Interviewer: The target is tumor necrosis factor ligand superfamily member 11-like protein from Clupeocephala: MRPNTACLLPVSNLFQTDSVTALKNNSEAVIKETLLSERLTHDNEKKHRQSTPAAHLPIKPSRQTQRVVRATLLHWNPDQGHLSHFGYRDGRILVQKPGLYYIYAKTCFRHYEGLETYAGSGPGSSDGGVQLIQYVHQQRFSQSATSSSPVLMKTGSTRVWRRGDYHMCCQQQGGVFSLRPGDALFVSVSNSWMLDPEAEGSYFGAFRISK

The starting nanobody is: EVQLLESGGGEVQPGGSLRLSCAASGFTFSDYKMSWYRQAPGKQREWVSTINAFGFIAYAESVKGRFTISRDNAKNTLYLQMSSLRAEDTAVYYCAAVEEPGTVESGGDITTTPYWGQGTLVTVKP

Backbone model:
Amino acid sequence: MRPNTACLLPVSNLFQTDSVTALKNNSEAVIKETLLSERLTHDNEKKHRQSTPAAHLPIKPSRQTQRVVRATLLHWNPDQGHLSHFGYRDGRILVQKPGLYYIYAKTCFRHYEGLETYAGSGPGSSDGGVQLIQYVHQQRFSQSATSSSPVLMKTGSTRVWRRGDYHMCCQQQGGVFSLRPGDALFVSVSNSWMLDPEAEGSYFGAFRISK
Amino acid sequence: EVQLLESGGGEVQPGGSLRLSCAASGFTFSDYKMSWYRQAPGKQREWVSTINAFGFIAYAESVKGRFTISRDNAKNTLYLQMSSLRAEDTAVYYCAAVEEPGTVESGGDITTTPYWGQGTLVTVKP
């Protein structure tokens, strides 16, 4: 079954798919090349410490039954992905090394049964569309007594599903950001109960471009 | 009903040691960024140290190497072990707690304000 490609390229995804794809493809090459150039040490334990920070985490299936519209934090599966020089806790990728990072996320939504149920979520609702919005957040470590988690990127669309239609709508975004040790990254989406649980469809990651 | 109760302050000679505690209640302690601040008479409150919910620790340059922050999530308690105390460390020390974003119900920027304790006085005799 193929996802509905009409939702793959929202306005925020105008980070040219070729550039994002090329940057992702180049990320593994850059990581390998960086490791090779830094492999003048003789200790395998020190070799691991000098690898380039990289994370790529597939989505963790949710058992949520509540059809919440508001954006909710997503959880990922570090055991089924790659995680080097990052920590992970409760949906957050934990930044350990400073630098300039490429950060990306893709989430796929499927229309499930219950269009009738969705339309009846509130008596008198006249809205026929469902908002599918992905937010990528940075939780900054700071000396401030407050806690701040600004939105780094958002993308989304409004979709109307007709009765009997089966559609998949995916959103993908990426960007370059400075991160510091102690920062955390996380993703939230509206209507998370509609997420496709398949691991290959939705993922969250980051890798360091430069120190 | 969030509560932060500092203790362990007192008088000490230069070079001495004290251990401050901050007992917390009314929230899920393990989800909070915890910090120590201090305020000397006539001066603005200044940051001393932070330990976030994920275990990342940072210190002000003036206390690095002398102070150690730690937390015990099972006891809902934040600690500050102070050693090699100097007269300039004399201040009221405050515990602060702020929730790290967990379950996000809004897709916008998230800013949370801290809870503060009442403080504990540390006096380093000249």

Designer: All structures and outcomes here are computed predictions, so real binding may differ.

Interviewer: Numbering sequentially along each chain, binder E100 hydrogen-bonds to target Q139, T112 pairs backbones with target S147, and P114 rests on target A145 and T146. Should E100S+T112Y+P114F be avoided?

Designer: Yes, predicted binding drops sharply. No reliable bound arrangement emerges, so there are no new contacts to inspect and no single substitution to blame.

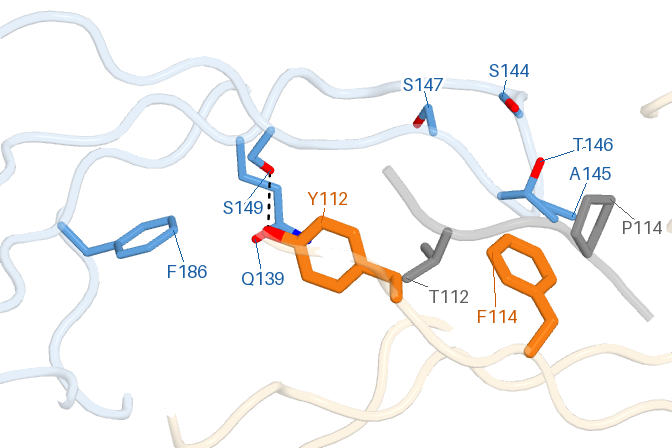
T112Y and P114F near target A145, T146 and S147, with old side chains gray, new ones orange and target residues blue. Only one of the repeated predictions is pictured each time, with dashes for its possible hydrogen bonds; the text follows the consensus of the predictions, so the two can differ.

Interviewer: E100R+D109G alters the binder's contact with target Q139 and replaces D109, which touches target P150 and hydrogen-bonds to the V151 backbone. Briefly, what happens to binding?

Designer: It is predicted to suffer badly, with no trustworthy docking. Reversing the charge at binder position 100 near target R92 could cause repulsion, though that is inference.

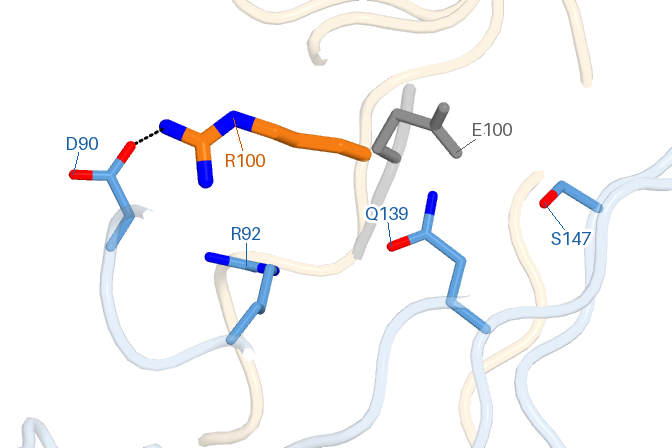
E100R with target D90, R92 and Q139.

Interviewer: Binder K33 hydrogen-bonds to the target backbone at S142, S144 and T146. Rank K33S+E100D, which also shortens target Q139's partner, against the starting design.

Designer: The starting design is predicted to bind far more strongly. The variant cannot be placed with confidence, perhaps because the shorter side chains cannot reach their partners.

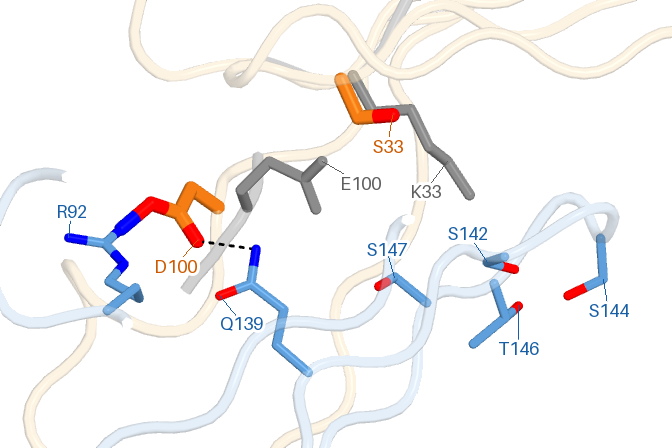
K33S and E100D with target Q139, S142, S144 and T146.

Interviewer: Binder T111 grazes target T146 through S148, while P114 lies against target A145 and T146. Does T111N+P114W make the binder stickier?

Designer: No, it is expected to be much less sticky, and its placement is uncertain. Tryptophan may be too bulky, or the loop may need proline's rigidity, but T111N could contribute too.

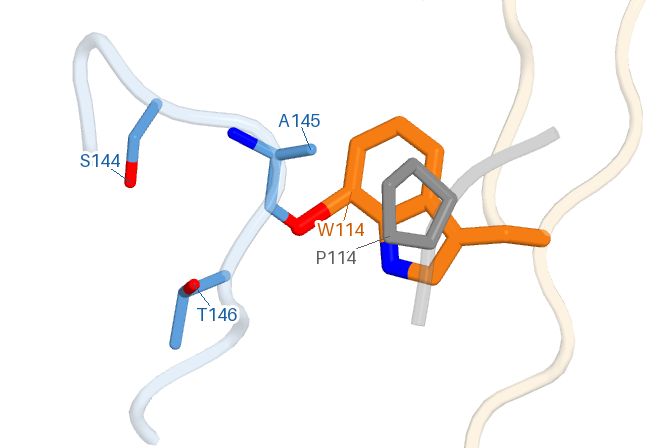
P114W beside target S144, A145 and T146.

Interviewer: Binder D31 brushes target R89, F54 lies against target R89, R92 and L94, and D109 holds target P150 and V151. Would dropping D31N+F54Y+D109G from the panel mean missing a better binder?

Designer: Yes, keep it; predicted binding improves, making it the incumbent, the design to build on. Y54 contacts target R92, L94 and A184, N31 has no stable partner, and G109 only skims the target. Binder P101 also loses contacts, so the interface hardly explains the gain. Removing a negative charge near target D90 may help.

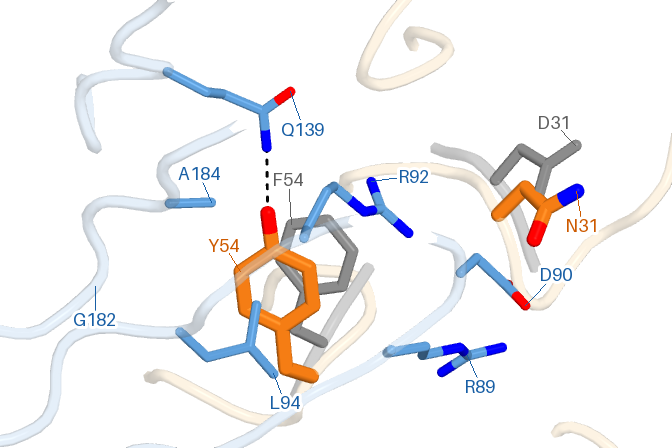
F54Y and D31N with target R89, D90, R92, L94 and A184.

Interviewer: Binder N31 has no steady partner, while F56 sits against target F141, P181 and G182. Characterise the binding outcome of N31D+F56P.

Designer: Greatly impaired binding is predicted. P56 retains only target F141, and D31 puts a like charge near target D90. The binder's CDR3 loop also loses backbone pairing with target S147 and S149. Lost aromatic surface and repulsion are both plausible causes.

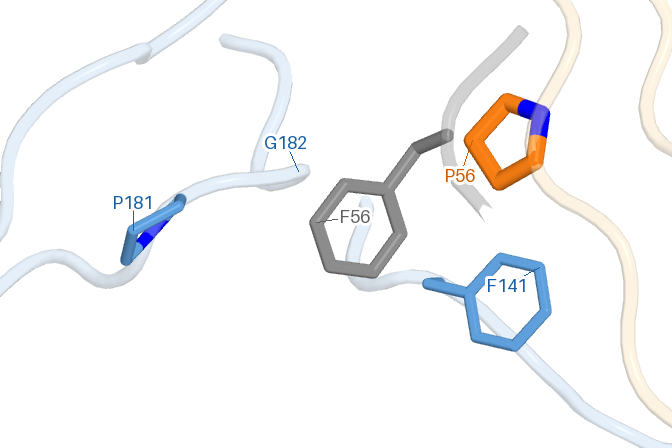
F56P with target F141, P181 and G182.

Interviewer: N31T+F56Y+T112A changes those same binder positions, plus T112, the backbone partner of target S147. Should it be avoided?

Designer: Yes, modelled binding drops. Yet T31 remains unengaged, Y56 touches the same target residues, and A112 keeps the backbone bond. The contacts leave this loss unexplained.

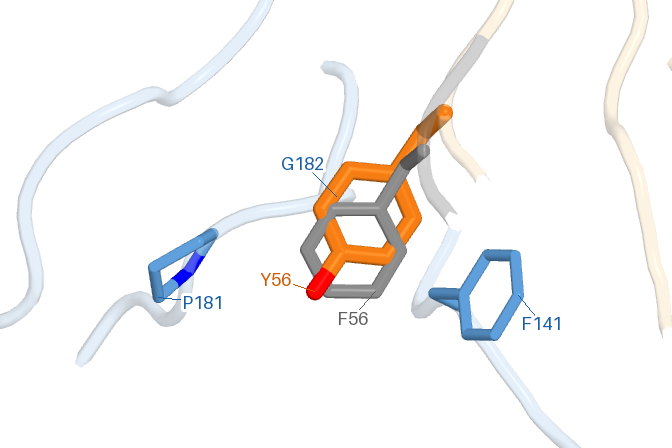
F56Y with target F141, P181 and G182.

Interviewer: Binder T50 touches target F141, P101 meets target R92 and F186, and T111 skims target T146 through S148. Briefly: T50H+P101N+T111A and binding?

Designer: The prediction is that it impairs it. H50 touches target F141 through Q143 and bonds to the S142 backbone. N101 hydrogen-bonds to target R92 but leaves F186, and A111 just brushes target S147. The new bonds may not repay the cost of stripping water from polar groups.

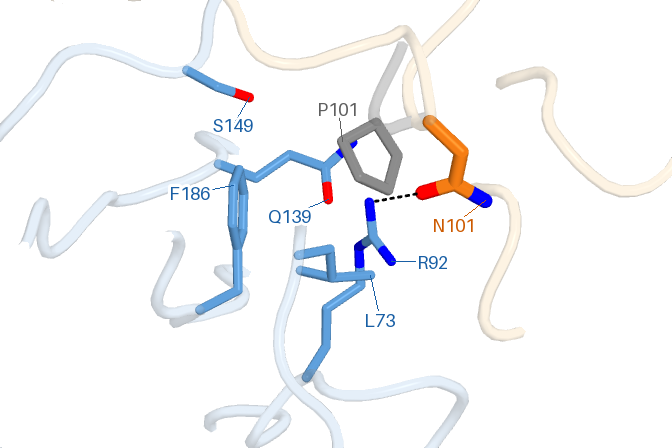
P101N with target R92, Q139 and F186.

Interviewer: Binder Y54 contacts target R92, L94 and A184, A58 touches target F141, and P101 meets target R92 and F186. Rank Y54F+A58K+P101L against the incumbent.

Designer: The variant appears stronger in the prediction and becomes the incumbent. F54 lies against target R89, L94 and A184, and L101 against target R89 and R92. K58 both touches target F141 and bonds to its backbone, a job suited to lysine's long stem and charged tip. Binder V104 and S106 gain backbone pairing with target L73 and A71, suggesting that CDR3 settles differently, though no substitution is tested alone.

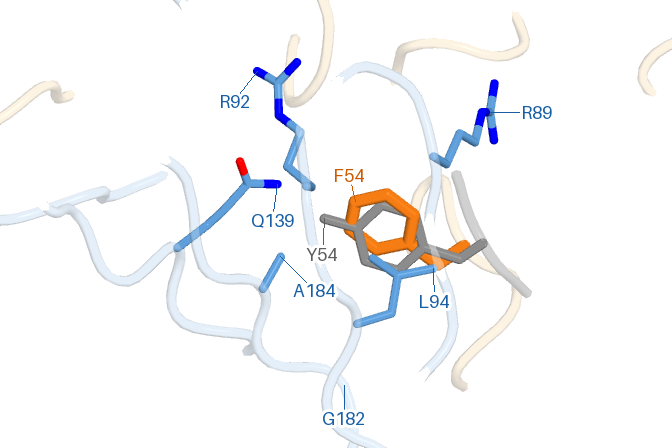
Y54F with target R89, R92, L94 and A184.

Interviewer: F54Y+K58A+S106V reverses two of those substitutions and replaces binder S106, now paired with target A71. Is it stickier?

Designer: No, it is predicted to be about equally sticky, so the incumbent stays. Y54 adds hydrogen bonds to target R92 and Q139. However, A58 loses the bond to target F141, V106 loses the pairing with target A71, and binder E100 and V104 lose backbone bonds to target R92 and L73. Gains and losses may cancel.

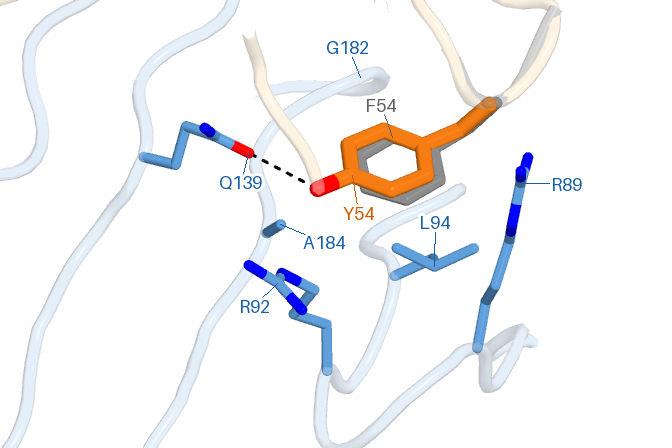
F54Y with target R89, R92, L94 and Q139.

Interviewer: Binder N52 touches target F141 and bonds to the G182 backbone, while E100 rests on target Q139 and bonds through its own backbone to R92. Would dropping N52W+E100Y mean missing a better binder?

Designer: No, drop it; predicted binding declines steeply, leaving no dependable picture of the complex. Two large aromatics may crowd sites that accommodate smaller polar residues.

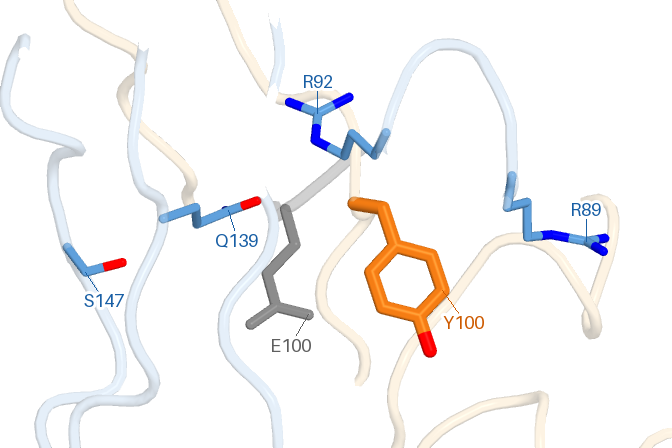
E100Y with target R89, R92 and Q139.

Interviewer: Binder T50 sits against target F141, and V98 against target T146 and S147. Characterise the outcome of T50H+V98Y.

Designer: Severely impaired binding, as modelled. H50 touches target F141 and Q143, while Y98 shifts to target A145. Binder K33 loses its bond to target T146, and framework Y37 its bonds to target Q143 and A145. The added bulk probably displaces this target loop.

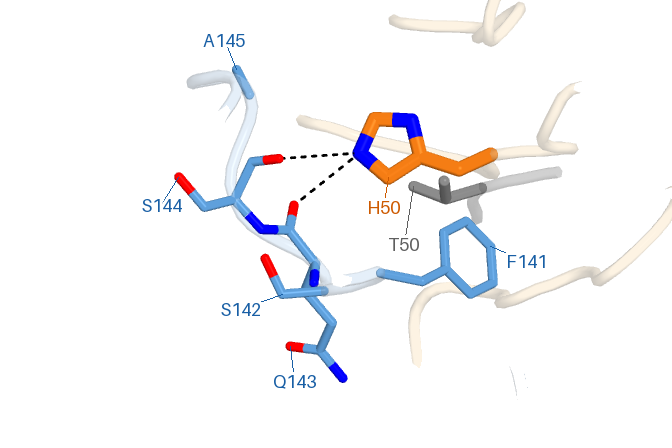
T50H beside target F141, S142 and Q143.

Interviewer: Binder F54 covers target R89, L94 and A184, and T112 pairs with target S147. Should F54D+T112Q be avoided?

Designer: Yes, expected binding falls a long way, and no credible bound position appears. Despite the nearby target arginines, aspartate probably cannot replace a ring against nonpolar surface. T112Q may share the blame.

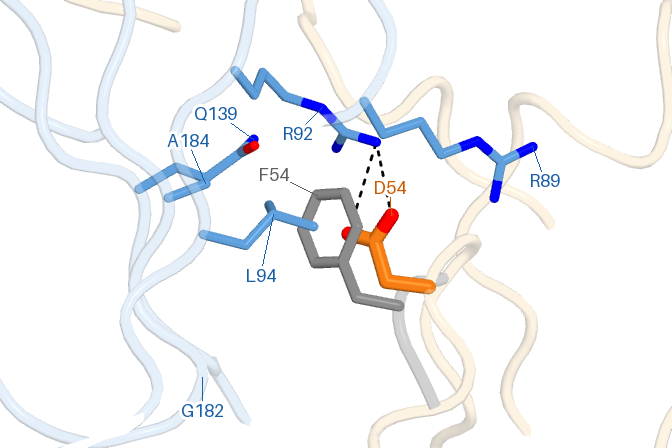
F54D with target R89, R92, L94 and A184.

Interviewer: Binder V98 nestles against target T146 and S147, and G102 lightly touches target L73 and R92. Briefly: V98Q+G102Q and binding?

Designer: It is predicted to impair it greatly. Q98 moves to target A145 and bonds to its backbone, while Q102's backbone bonds to target R92. Binder K33, E100 and V104 lose bonds to target T146, R92 and L73, respectively. The longer side chains seem to disturb their neighbours.

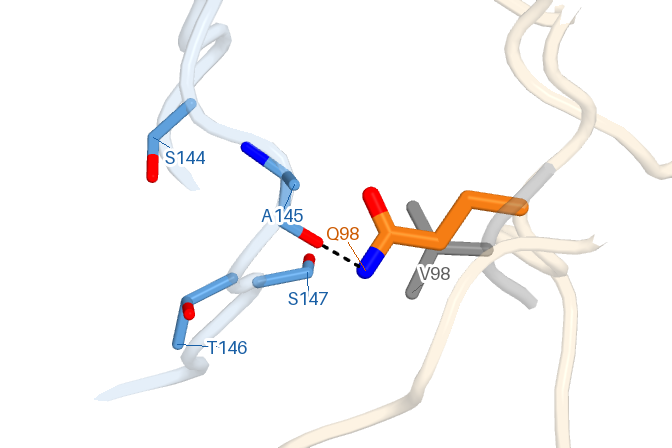
V98Q with target A145, T146 and S147.

Interviewer: V98F+E105N replaces that valine again, along with binder E105, which touches target T72 and forms a salt bridge with R70. Which binds more strongly, variant or incumbent?

Designer: The incumbent, by prediction. N105 loses the salt bridge and only grazes target A71. F98 shifts to target A145, which binder Y37 releases, and K33 again loses target T146. All three larger residues at position 98 show this shift, suggesting limited room.

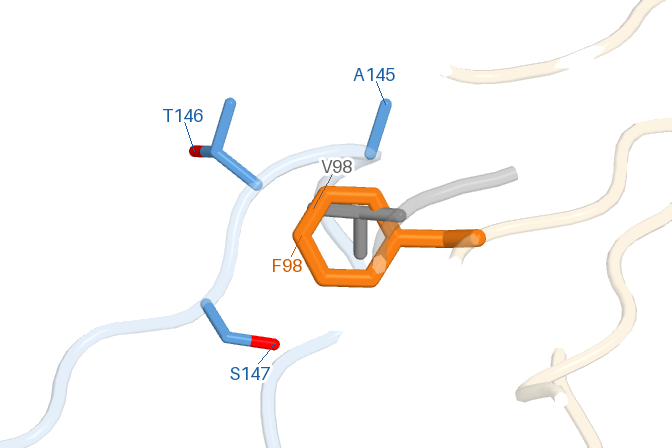
V98F with target A145, T146 and S147.

Interviewer: Binder K58 touches and hydrogen-bonds to target F141, and T112 pairs with target S147. Does K58A+T112G make the binder stickier?

Designer: No, far less sticky in the prediction. A58 keeps the contact without the bond, G112 keeps its pairing, and binder E100 and V104 lose their bonds to target R92 and L73. Those losses also occur in the neutral variant containing K58A, so glycine's flexibility may be the extra cost, or that variant's other substitutions may have compensated.

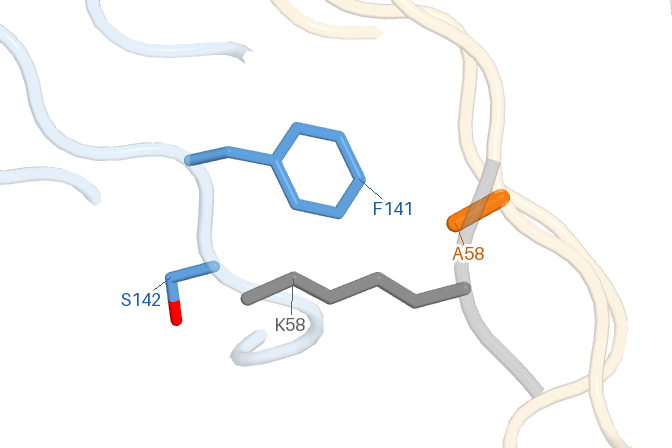
K58A beside target F141 and S142.

Interviewer: Binder G109 skims target S149 through V151, and T111 skims target T146 through S148. Would dropping G109D+T111V mean missing a better binder?

Designer: Yes, keep it; it is predicted to bind better and becomes the incumbent. D109 rests on target P150 and bonds to the V151 backbone, while V111 still makes only glancing contact. Binder G102 gains a backbone bond to target R92, and I110 reaches target H137. Aspartate may anchor the loop and valine may favor an extended backbone, but their contributions are not separated.

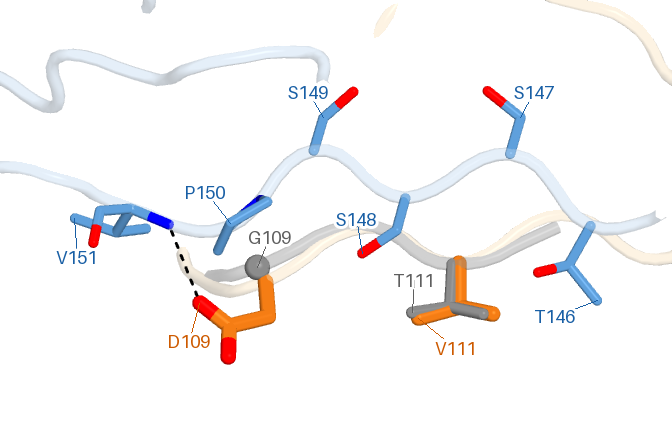
G109D and T111V along target T146 through V151.

Interviewer: Which design ranks highest overall?

Designer: This incumbent, carrying D31N+A58K+P101L+T111V relative to the start. It has a confidently modelled interface and far better predicted binding than the starting design: EVQLLESGGGEVQPGGSLRLSCAASGFTFSNYKMSWYRQAPGKQREWVSTINAFGFIKYAESVKGRFTISRDNAKNTLYLQMSSLRAEDTAVYYCAAVEELGTVESGGDIVTTPYWGQGTLVTVKP

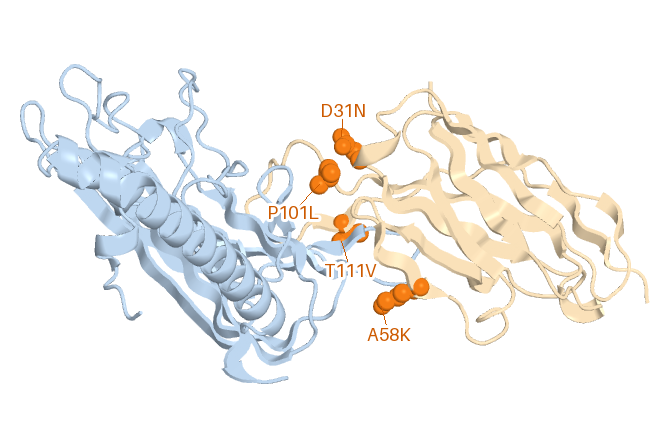
The whole final complex, with the target pale blue, the binder pale orange and side chains that differ from the start as orange spheres.

Interviewer: What does this target want from a binder?

Designer: The predictions favor a close fit around the target loop from F141 to T146. Binder K33, Y37 and K58 donate hydrogen bonds to its backbone, while compact T50, N52, V98 and P114 fit alongside. They also favor aromatics in CDR2: phenylalanine or tyrosine at 54 against target L94 and A184, and phenylalanine at 56 against target F141 and P181.

In CDR3, they favor E100 and L101 near target R92, acidic E105 near target R70, D109 bonding to target V151, and I110 and T112 pairing backbones with target S149 and S147.

They disfavor bulk at binder positions 50, 98 and 114, loss of either CDR2 aromatic, and replacement of K33, E100 or T112. A neutral residue at 31 looks preferable near target D90. Because every variant combines substitutions, each of these preferences remains an inference.